The binder, an antibody Fv, covers a surface of loops, short helical stretches and strands, dotted with acidic and basic side chains. That surface belongs to an Xcc1710-like domain-containing protein from unclassified Gammaproteobacteria.

Target sequence: MKIDIDYNPKGYNKIQGYSAGKIIIAGRDYTSSLILMRSSLISDWPPERHTDMRSEHFSLFLELKPEVLLIGTGRKLEFLNQEITLPLQRASIGCEVMDTGAACRTYNYLVDEGRDVAAALLMIEPSVI

Starting design: VH: EVQLVESGGGLVQPKGSLKLSCAASGFDFSLYIMNWVRQAPGKGLEWVARIGYDNNTPVTYYADSVKDRFTISRDDSQSMLYLQMNNLKTEDTAMYYCVRQRFKYWGQGTSVTVSS VL: DIQMTQSPASLSASVGETVTITCRASGNIDIYLAWFQQKQGKSPQLLVYNADYLADGVPSRFSGSGSGTQYSLKINSLQPEDFGSYYCQHRYNDYLTFGGGTKLEIK

The two are predicted to dock like this:
């Protein structure tokens, strides 16, 4: 059985805000890693840190087939081992890795342009003071 | 529906060995970090071990109380989690739970009694 | 190694009362703290994660708070089904230690 999918048939998923430990979508707080597309959302996506990521975590995009996948790595841009996204590249899915804040802003921009974009987002780690 | 079913518990003598199993179903097991948690009779919860990945390399973590005696392992093709327990002590007597990554899903537990 | 100190160890209260259980970490765990409820003879159930977020299906009379090293679980207007044991757990790293527990008994 796959990760649960929340389908939103009546609206467009746009990110309303984000902060350390949460992303706000359609008035709801999400506090675990997630995948977001215009009309669907997968909560509780298993990777919590960039080092948790495996190619298997991205295999669902071979079925979803977005034009571009944005990968948000948390507070900072973190590099991923290229083998993790190689199957997506072979399927002509554009992959862009960035910090989660940048991914949230870029996702909204691309959705507003009508692009077929998906975002796989780790949470921004809380700042310790 | 997510299910975790433990098995392999029983009565064992001190210094003996036992292997616990957890059969997972209702989700893609290979995507998740897995844990063992135990609870001695009348006592609190104790996290025992965790198995996940660092990039594509399996990685394991253990509580000090079981380190070098217990080995957590997994078989993703069969959706199975294991706990090999060696050199068992009476203080290892507990209910052992299989628990998925974010601790929302727990098995029913399997009982281990270490007694002479 | 981060130790979790939970207090009180036991607590008696009546239906309708409000209670607070506390948990102190030996080092900063940011907000990576969860609370669990366990009823006699059952597996534990997640109540709160990330300090103050309720798990699905948990009544709003439960609330979590705290940051850094000090955390609390508050139960407003206790119901008969709330009696049992409560545990905190940090998730700051890969060594997920639990607090010693609080037994909540009917007065």
């Amino acid at each position: 059985m796959k990760i649960d999918i929340d389908y939103n048939p009546k609206g467009y998923n746009k990110i309303q805000g984000y902060s350390a430990g949460k992303i706000i979508i359609a008035g709801r707080d999400y506090t675990s890693s997630l995948i977001l597309m215009r009309s669907s959302l997968i909560s509780d996506w298993p990777p919590e840190r960039h080092t948790d990521m495996r190619s298997e975590h991205f295999s669902l995009f071979l079925e979803l087939k977005p034009e571009v996948l944005l990968i948000g790595t948390g507070r900072k841009l973190e590099f991923l081992n290229q083998e993790i996204t190689l199957p997506l590249q072979r399927a002509s899915i554009g992959c862009e890795v960035m910090d989660t804040g940048a991914a949230c802003r870029t996702y909204n921009y691309l959705v507003d342009e009508g692009r077929d974009v998906a975002a796989a987002l780790l949470m921004i780690e809380p700042s310790v003071i | 529906e997510v299910q975790l079913v433990e098995s392999g518990g029983g009565l064992v003598q001190p210094k003996g060995s036992l292997k616990l199993s957890c059969a997972a179903s209702g989700f893609d097991f290979s995507l998740y970090i897995m844990n063992w948690v135990r609870q001695a009779p009348g006592k609190g919860l104790e996290w025992v071990a965790r198995i996940g990945y660092d990039n594509n390399t399996p990685v394991t973590y253990y509580a000090d109380s079981v380190k070098d005696r217990f080995t957590i392992s997994r078989d993703d093709s069969q959706s199975m989690l294991y706990l090999q327990m060696n050199n068992l002590k009476t203080e290892d007597t507990a209910m052992y739970y299989c628990v998925r990554q974010r601790f929302k899903y727990w098995g029913q537990g399997t009982s281990v009694t270490v007694s002479s | 190694d981060i130790q979790m100190t939970q207090s009180p160890a036991s607590l008696s209260a009546s239906v309708g009362e409000t209670v607070t259980i506390t948990c102190r970490a030996s080092g900063n765990i940011d907000i990576y703290l969860a609370w669990f409820q366990q009823k006699q003879g059952k597996s534990p159930q997640l109540l709160v994660y990330n300090a103050d977020y309720l798990a699905d299906g948990v009544p709003s009379r439960f609330s979590g708070s705290g940051s850094g090293t000090q955390y609390s679980l508050k139960i407003n207007s206790l119901q008969p089904e709330d009696f049992g044991s409560y545990y905190c757990q940090h998730r700051y790293n890969d060594y997920l230690t639990f607090g010693g527990g609080t037994k909540l008994e009917i007065k």

Numbering is sequential along each chain, and residues without a heavy-chain or light-chain label are the target's. The parent sequence is the best design so far. All structures and binding outcomes here are computed, not measured.

## Design 1

Heavy-chain Tyr32 rests against Pro46, while light-chain Asp30 grazes Pro126 and Val128. Which way does binding move with heavy-chain tyrosine 32 to aspartate and light-chain aspartate 30 to tyrosine?

Prediction: Sharply downward. No reliable bound structure emerges. Losing the ring against Pro46 may matter, but either substitution could be responsible.

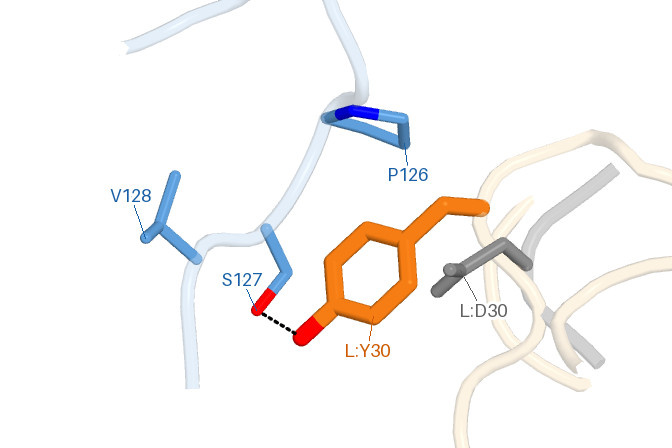
Light-chain aspartate 30 to tyrosine near Pro126, Ser127 and Val128, with the old side chain gray, the new one orange and target residues blue. Only one of the repeated predictions is pictured each time, with dashes for its possible hydrogen bonds; the text goes by what most predictions agree on, which may be fewer bonds.

## Design 2

How does light-chain aspartate 30 to serine, alone at that marginal contact with Pro126 and Val128, stack up against the parent sequence?

Prediction: Ahead, so it is carried forward. Serine only brushes Pro126, Ser127 and Val128, which suggests that the gain comes from shedding a negative charge.

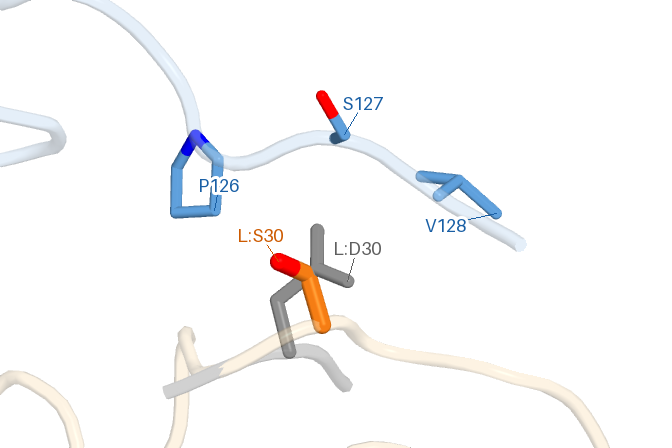
Light-chain aspartate 30 to serine beside Pro126, Ser127 and Val128.

## Design 3

Light-chain Ser30 skims residues 126 to 128, and light-chain Arg91 has no stable target contact. Is it beneficial to combine light-chain serine 30 to aspartate with arginine 91 to glutamine?

Prediction: No, it is strongly detrimental. Neither new residue holds a contact. Restoring aspartate undoes the previous gain, and the arginine may have supported the binder's loops.

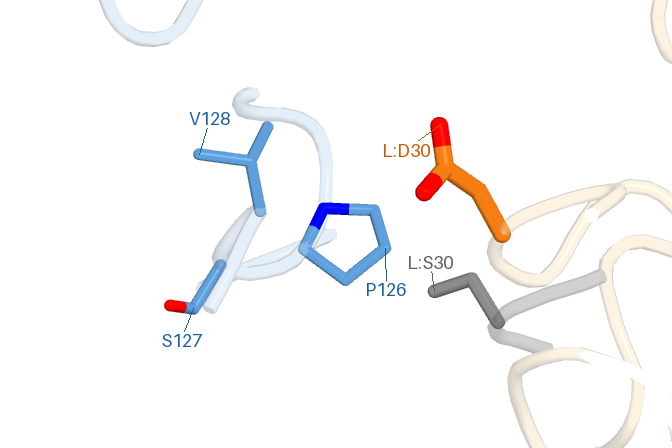
Light-chain serine 30 to aspartate near Pro126, Ser127 and Val128.

## Design 4

Heavy-chain Asn56 lightly touches Arg54, Ser55, Glu56 and Glu83. In which direction does heavy-chain asparagine 56 to aspartate shift binding, paired with light-chain serine 30 to aspartate beside Pro126?

Prediction: Binding deteriorates. Heavy-chain Asp56 forms a salt bridge with Arg54 but sits near the like-charged Glu56. The light-chain reversal, which still grazes Pro126 and Ser127, could itself explain the decline.

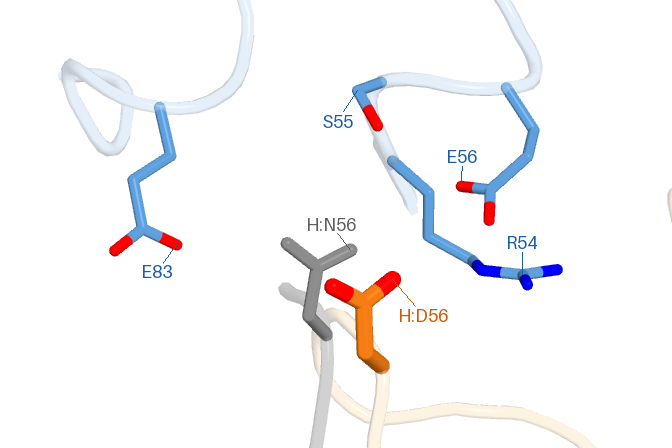
Heavy-chain asparagine 56 to aspartate among Arg54, Ser55, Glu56 and Glu83.

## Design 5

Heavy-chain Arg102 pairs with Glu48 and hydrogen-bonds to the backbone of Asp44, Trp45 and Pro46. Light-chain Tyr53 lies against Thr31. Where does a design with heavy-chain arginine 102 to threonine and light-chain tyrosine 53 to alanine stand?

Prediction: Far behind the parent sequence, without a dependable binding mode. Both replacements are probably too short to keep those contacts, though their effects cannot be separated.

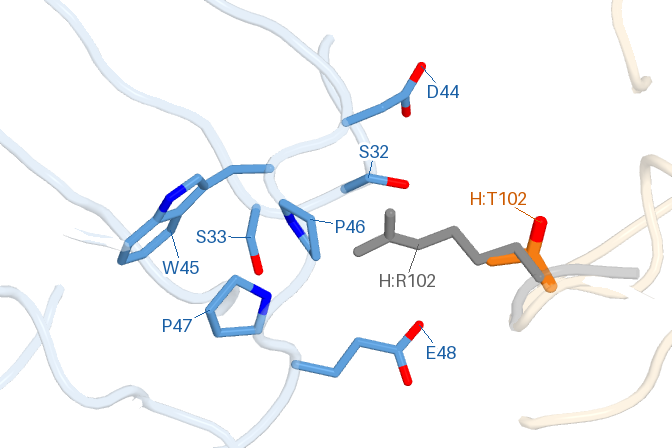
Heavy-chain arginine 102 to threonine, laid onto the earlier design's pose, near Asp44, Trp45, Pro46 and Glu48.

## Design 6

Heavy-chain Asp54 just reaches Thr51. Does heavy-chain aspartate 54 to serine help engage the target?

Prediction: Yes, and it joins the parent sequence. Serine's own contact stays faint, but heavy-chain Asn55 now nestles against Thr51. A small neutral residue may let this loop settle closer.

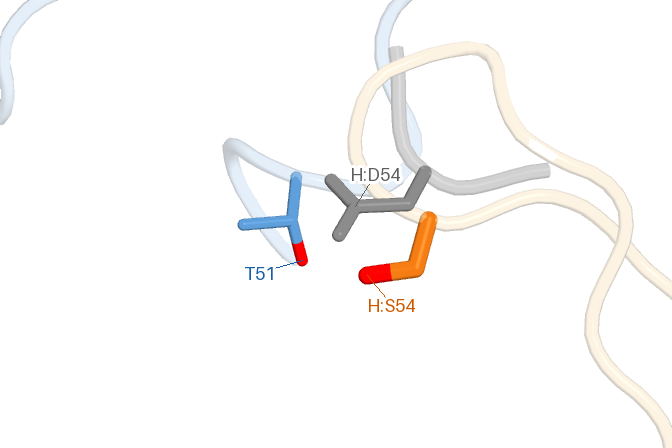
Heavy-chain aspartate 54 to serine beside Thr51.

## Design 7

Neither heavy-chain Asp28 nor heavy-chain Ile33 makes a lasting target contact. What happens to binding with aspartate 28 to serine and isoleucine 33 to lysine?

Prediction: It improves, and both are kept. The serine brushes Lys2, and the lysine forms salt bridges with Glu48 and Asp52 despite nearby Arg49. Heavy-chain Arg100 and Arg102 also gain salt bridges to Asp44. Better charge matching is a plausible cause, but neither substitution can be credited alone.

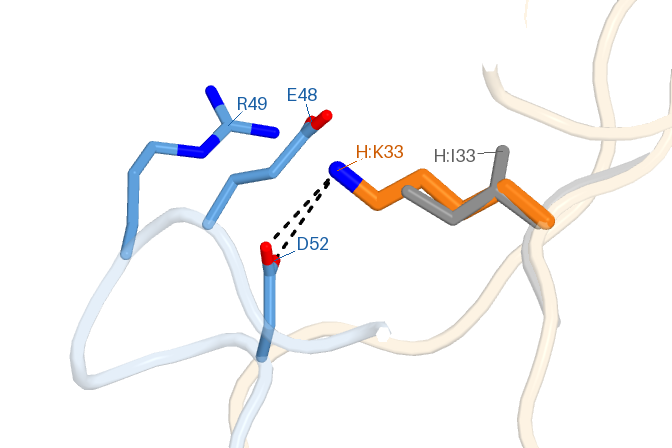
Heavy-chain isoleucine 33 to lysine among Glu48, Arg49 and Asp52.

## Design 8

Light-chain Ser30 now only grazes Pro126. How does light-chain serine 30 to isoleucine compare with the parent sequence?

Prediction: Roughly level, so serine stays. Isoleucine packs against Pro126 to no evident advantage, suggesting that avoiding aspartate matters more here than adding contact.

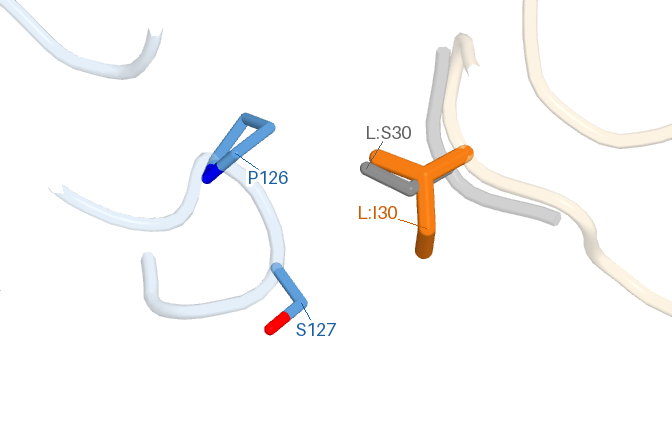
Light-chain serine 30 to isoleucine beside Pro126 and Ser127.

## Design 9

Heavy-chain Arg102 forms salt bridges with Asp44 and Glu48 and hydrogen-bonds to the Trp45 backbone. Can heavy-chain arginine 102 to isoleucine be regarded as beneficial?

Prediction: No, it is highly detrimental. Isoleucine scarcely reaches Glu48, and heavy-chain Arg100 loses Asp44. New contacts, heavy-chain Asn56 with Arg54 and light-chain Tyr92 with Val128, do not compensate. This acidic loop apparently needs a long, positive hydrogen-bond donor, consistent with Design 5.

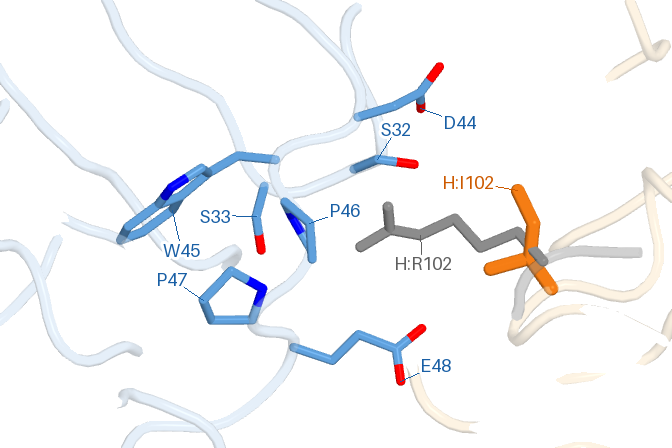
Heavy-chain arginine 102 to isoleucine near Asp44, Trp45, Pro46 and Glu48.

## Design 10

Heavy-chain Asn55 leans on Thr51, and their backbones share a hydrogen bond. Does heavy-chain asparagine 55 to glycine move binding up or down?

Prediction: Down. Glycine makes a backbone hydrogen bond with Arg54 instead, and heavy-chain Lys33 loses Glu48. Added flexibility may let the loop slip off Thr51.

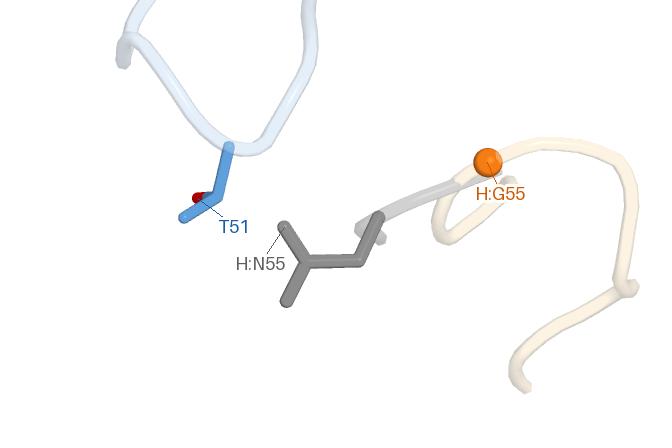
Heavy-chain asparagine 55 to glycine beside Thr51.

## Design 11

Light-chain Tyr92 has no persistent target contact. How does light-chain tyrosine 92 to phenylalanine measure up?

Prediction: About even with the parent sequence, which is retained. Phenylalanine also stays out of contact, so the hydroxyl appears dispensable.

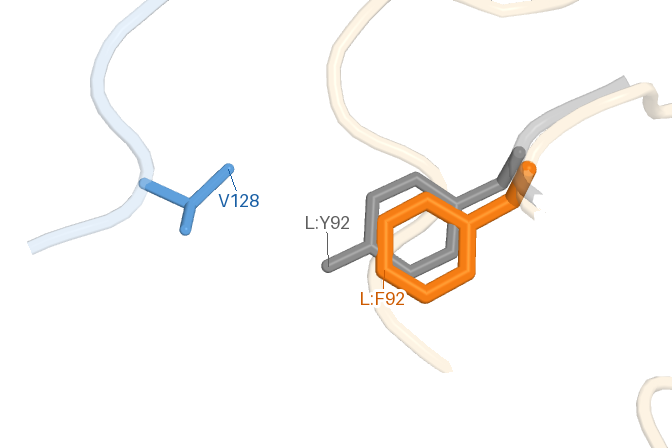
Light-chain tyrosine 92 to phenylalanine, shown with Val128.

## Design 12

Heavy-chain Phe27 brushes Lys2, and heavy-chain Arg100 pairs with Asp44. Is there a benefit in phenylalanine 27 to tryptophan together with arginine 100 to glycine?

Prediction: No, the pair is very harmful and yields no trustworthy complex. Glycine cannot form the salt bridge, and tryptophan might crowd its own loop. Either could be the cause.

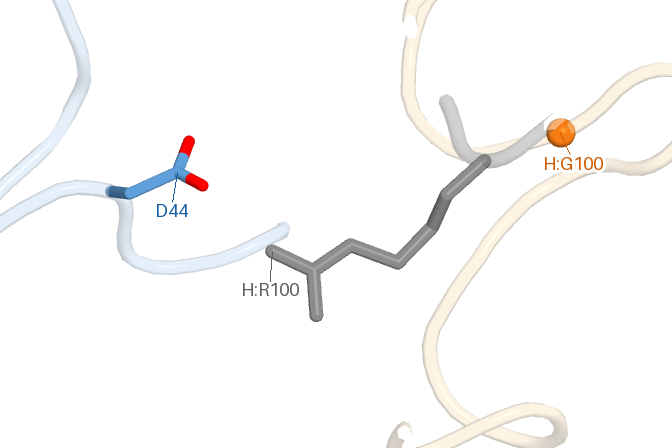
Heavy-chain arginine 100 to glycine near Asp44.

## Design 13

Heavy-chain Lys33 bridges Glu48 and Asp52 near Arg49, while heavy-chain Lys104 holds no target contact. Which way does binding go with lysine 33 to alanine and lysine 104 to aspartate?

Prediction: Steeply downward. Neither replacement engages the target, and heavy-chain Arg100 loses Asp44, although new polar contacts appear with Met1, Lys2 and Arg54. Together the substitutions probably leave the binder less suited to the acidic patch.

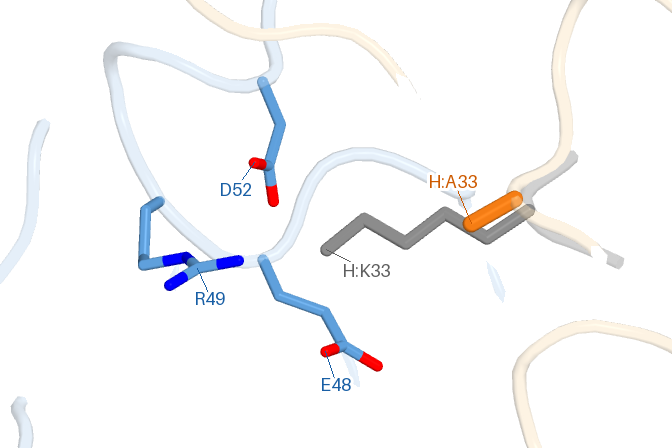
Heavy-chain lysine 33 to alanine near Glu48, Arg49 and Asp52.

## Design 14

Heavy-chain Asn56 makes only slight contact with Arg54. How does heavy-chain asparagine 56 to proline fare against the parent sequence?

Prediction: Far behind. Proline still grazes Arg54, but its rigid ring probably reshapes the loop. Heavy-chain Tyr53 gains packing on Asp52 and His57, and heavy-chain Asn55 trades its backbone bond with Thr51 for one with Arg54. Heavy-chain Ser30 loses its bond to Arg54, and heavy-chain Lys33 loses Glu48.

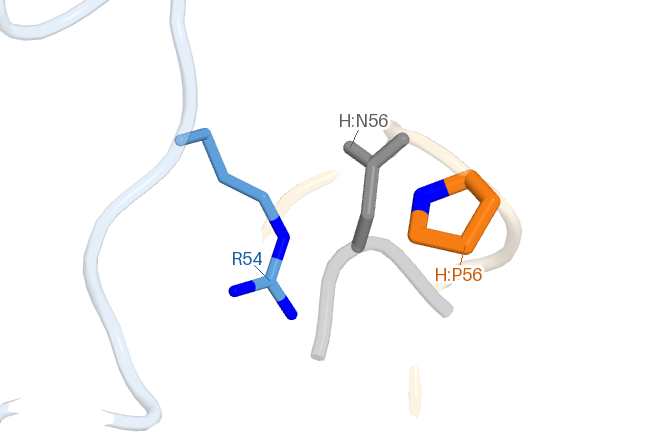
Heavy-chain asparagine 56 to proline beside Arg54.

## What the predictions favor

Design 7 is the best overall, with far better predicted binding than the start and a confidently modelled interface. It carries light-chain Ser30 and heavy-chain Ser28, Lys33 and Ser54.

Final design: VH: EVQLVESGGGLVQPKGSLKLSCAASGFSFSLYKMNWVRQAPGKGLEWVARIGYSNNTPVTYYADSVKDRFTISRDDSQSMLYLQMNNLKTEDTAMYYCVRQRFKYWGQGTSVTVSS VL: DIQMTQSPASLSASVGETVTITCRASGNISIYLAWFQQKQGKSPQLLVYNADYLADGVPSRFSGSGSGTQYSLKINSLQPEDFGSYYCQHRYNDYLTFGGGTKLEIK

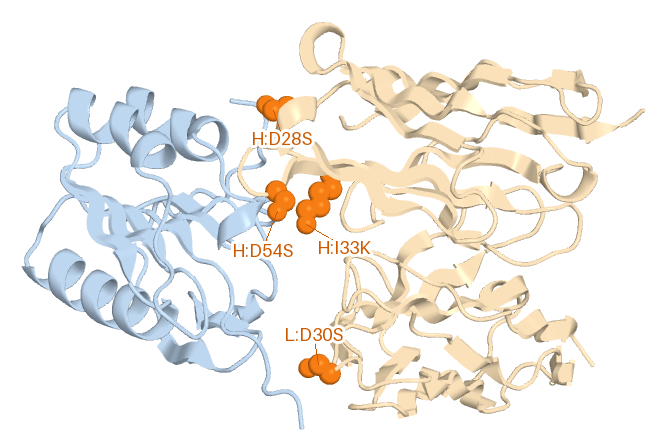
The whole final complex, with the target pale blue, the binder pale orange and side chains that differ from the start as orange spheres.

The predictions favor long, positive side chains facing Asp44, Glu48 and Asp52. The evidence is clearest for heavy-chain Arg102, while heavy-chain Lys33 and Arg100 are tested only in paired substitutions. Heavy-chain Asn55 is preferred over glycine against Thr51.

Around this center, the model places heavy-chain Leu31 and Tyr32 against Pro46, heavy-chain Tyr53 against Arg54, light-chain Ile31 and Tyr32 against Pro126, and light-chain Tyr53 against Asp29 and Thr31. Heavy-chain Gln101 hydrogen-bonds to Pro46 and Glu48, and light-chain Asp94 pairs with Arg49. None of these is tested alone.

At the edges, the predictions favor neutral residues over aspartate at light-chain 30 and heavy-chain 54. They argue against glycine at heavy-chain 55, proline at heavy-chain 56, and stripping positive charge from the center.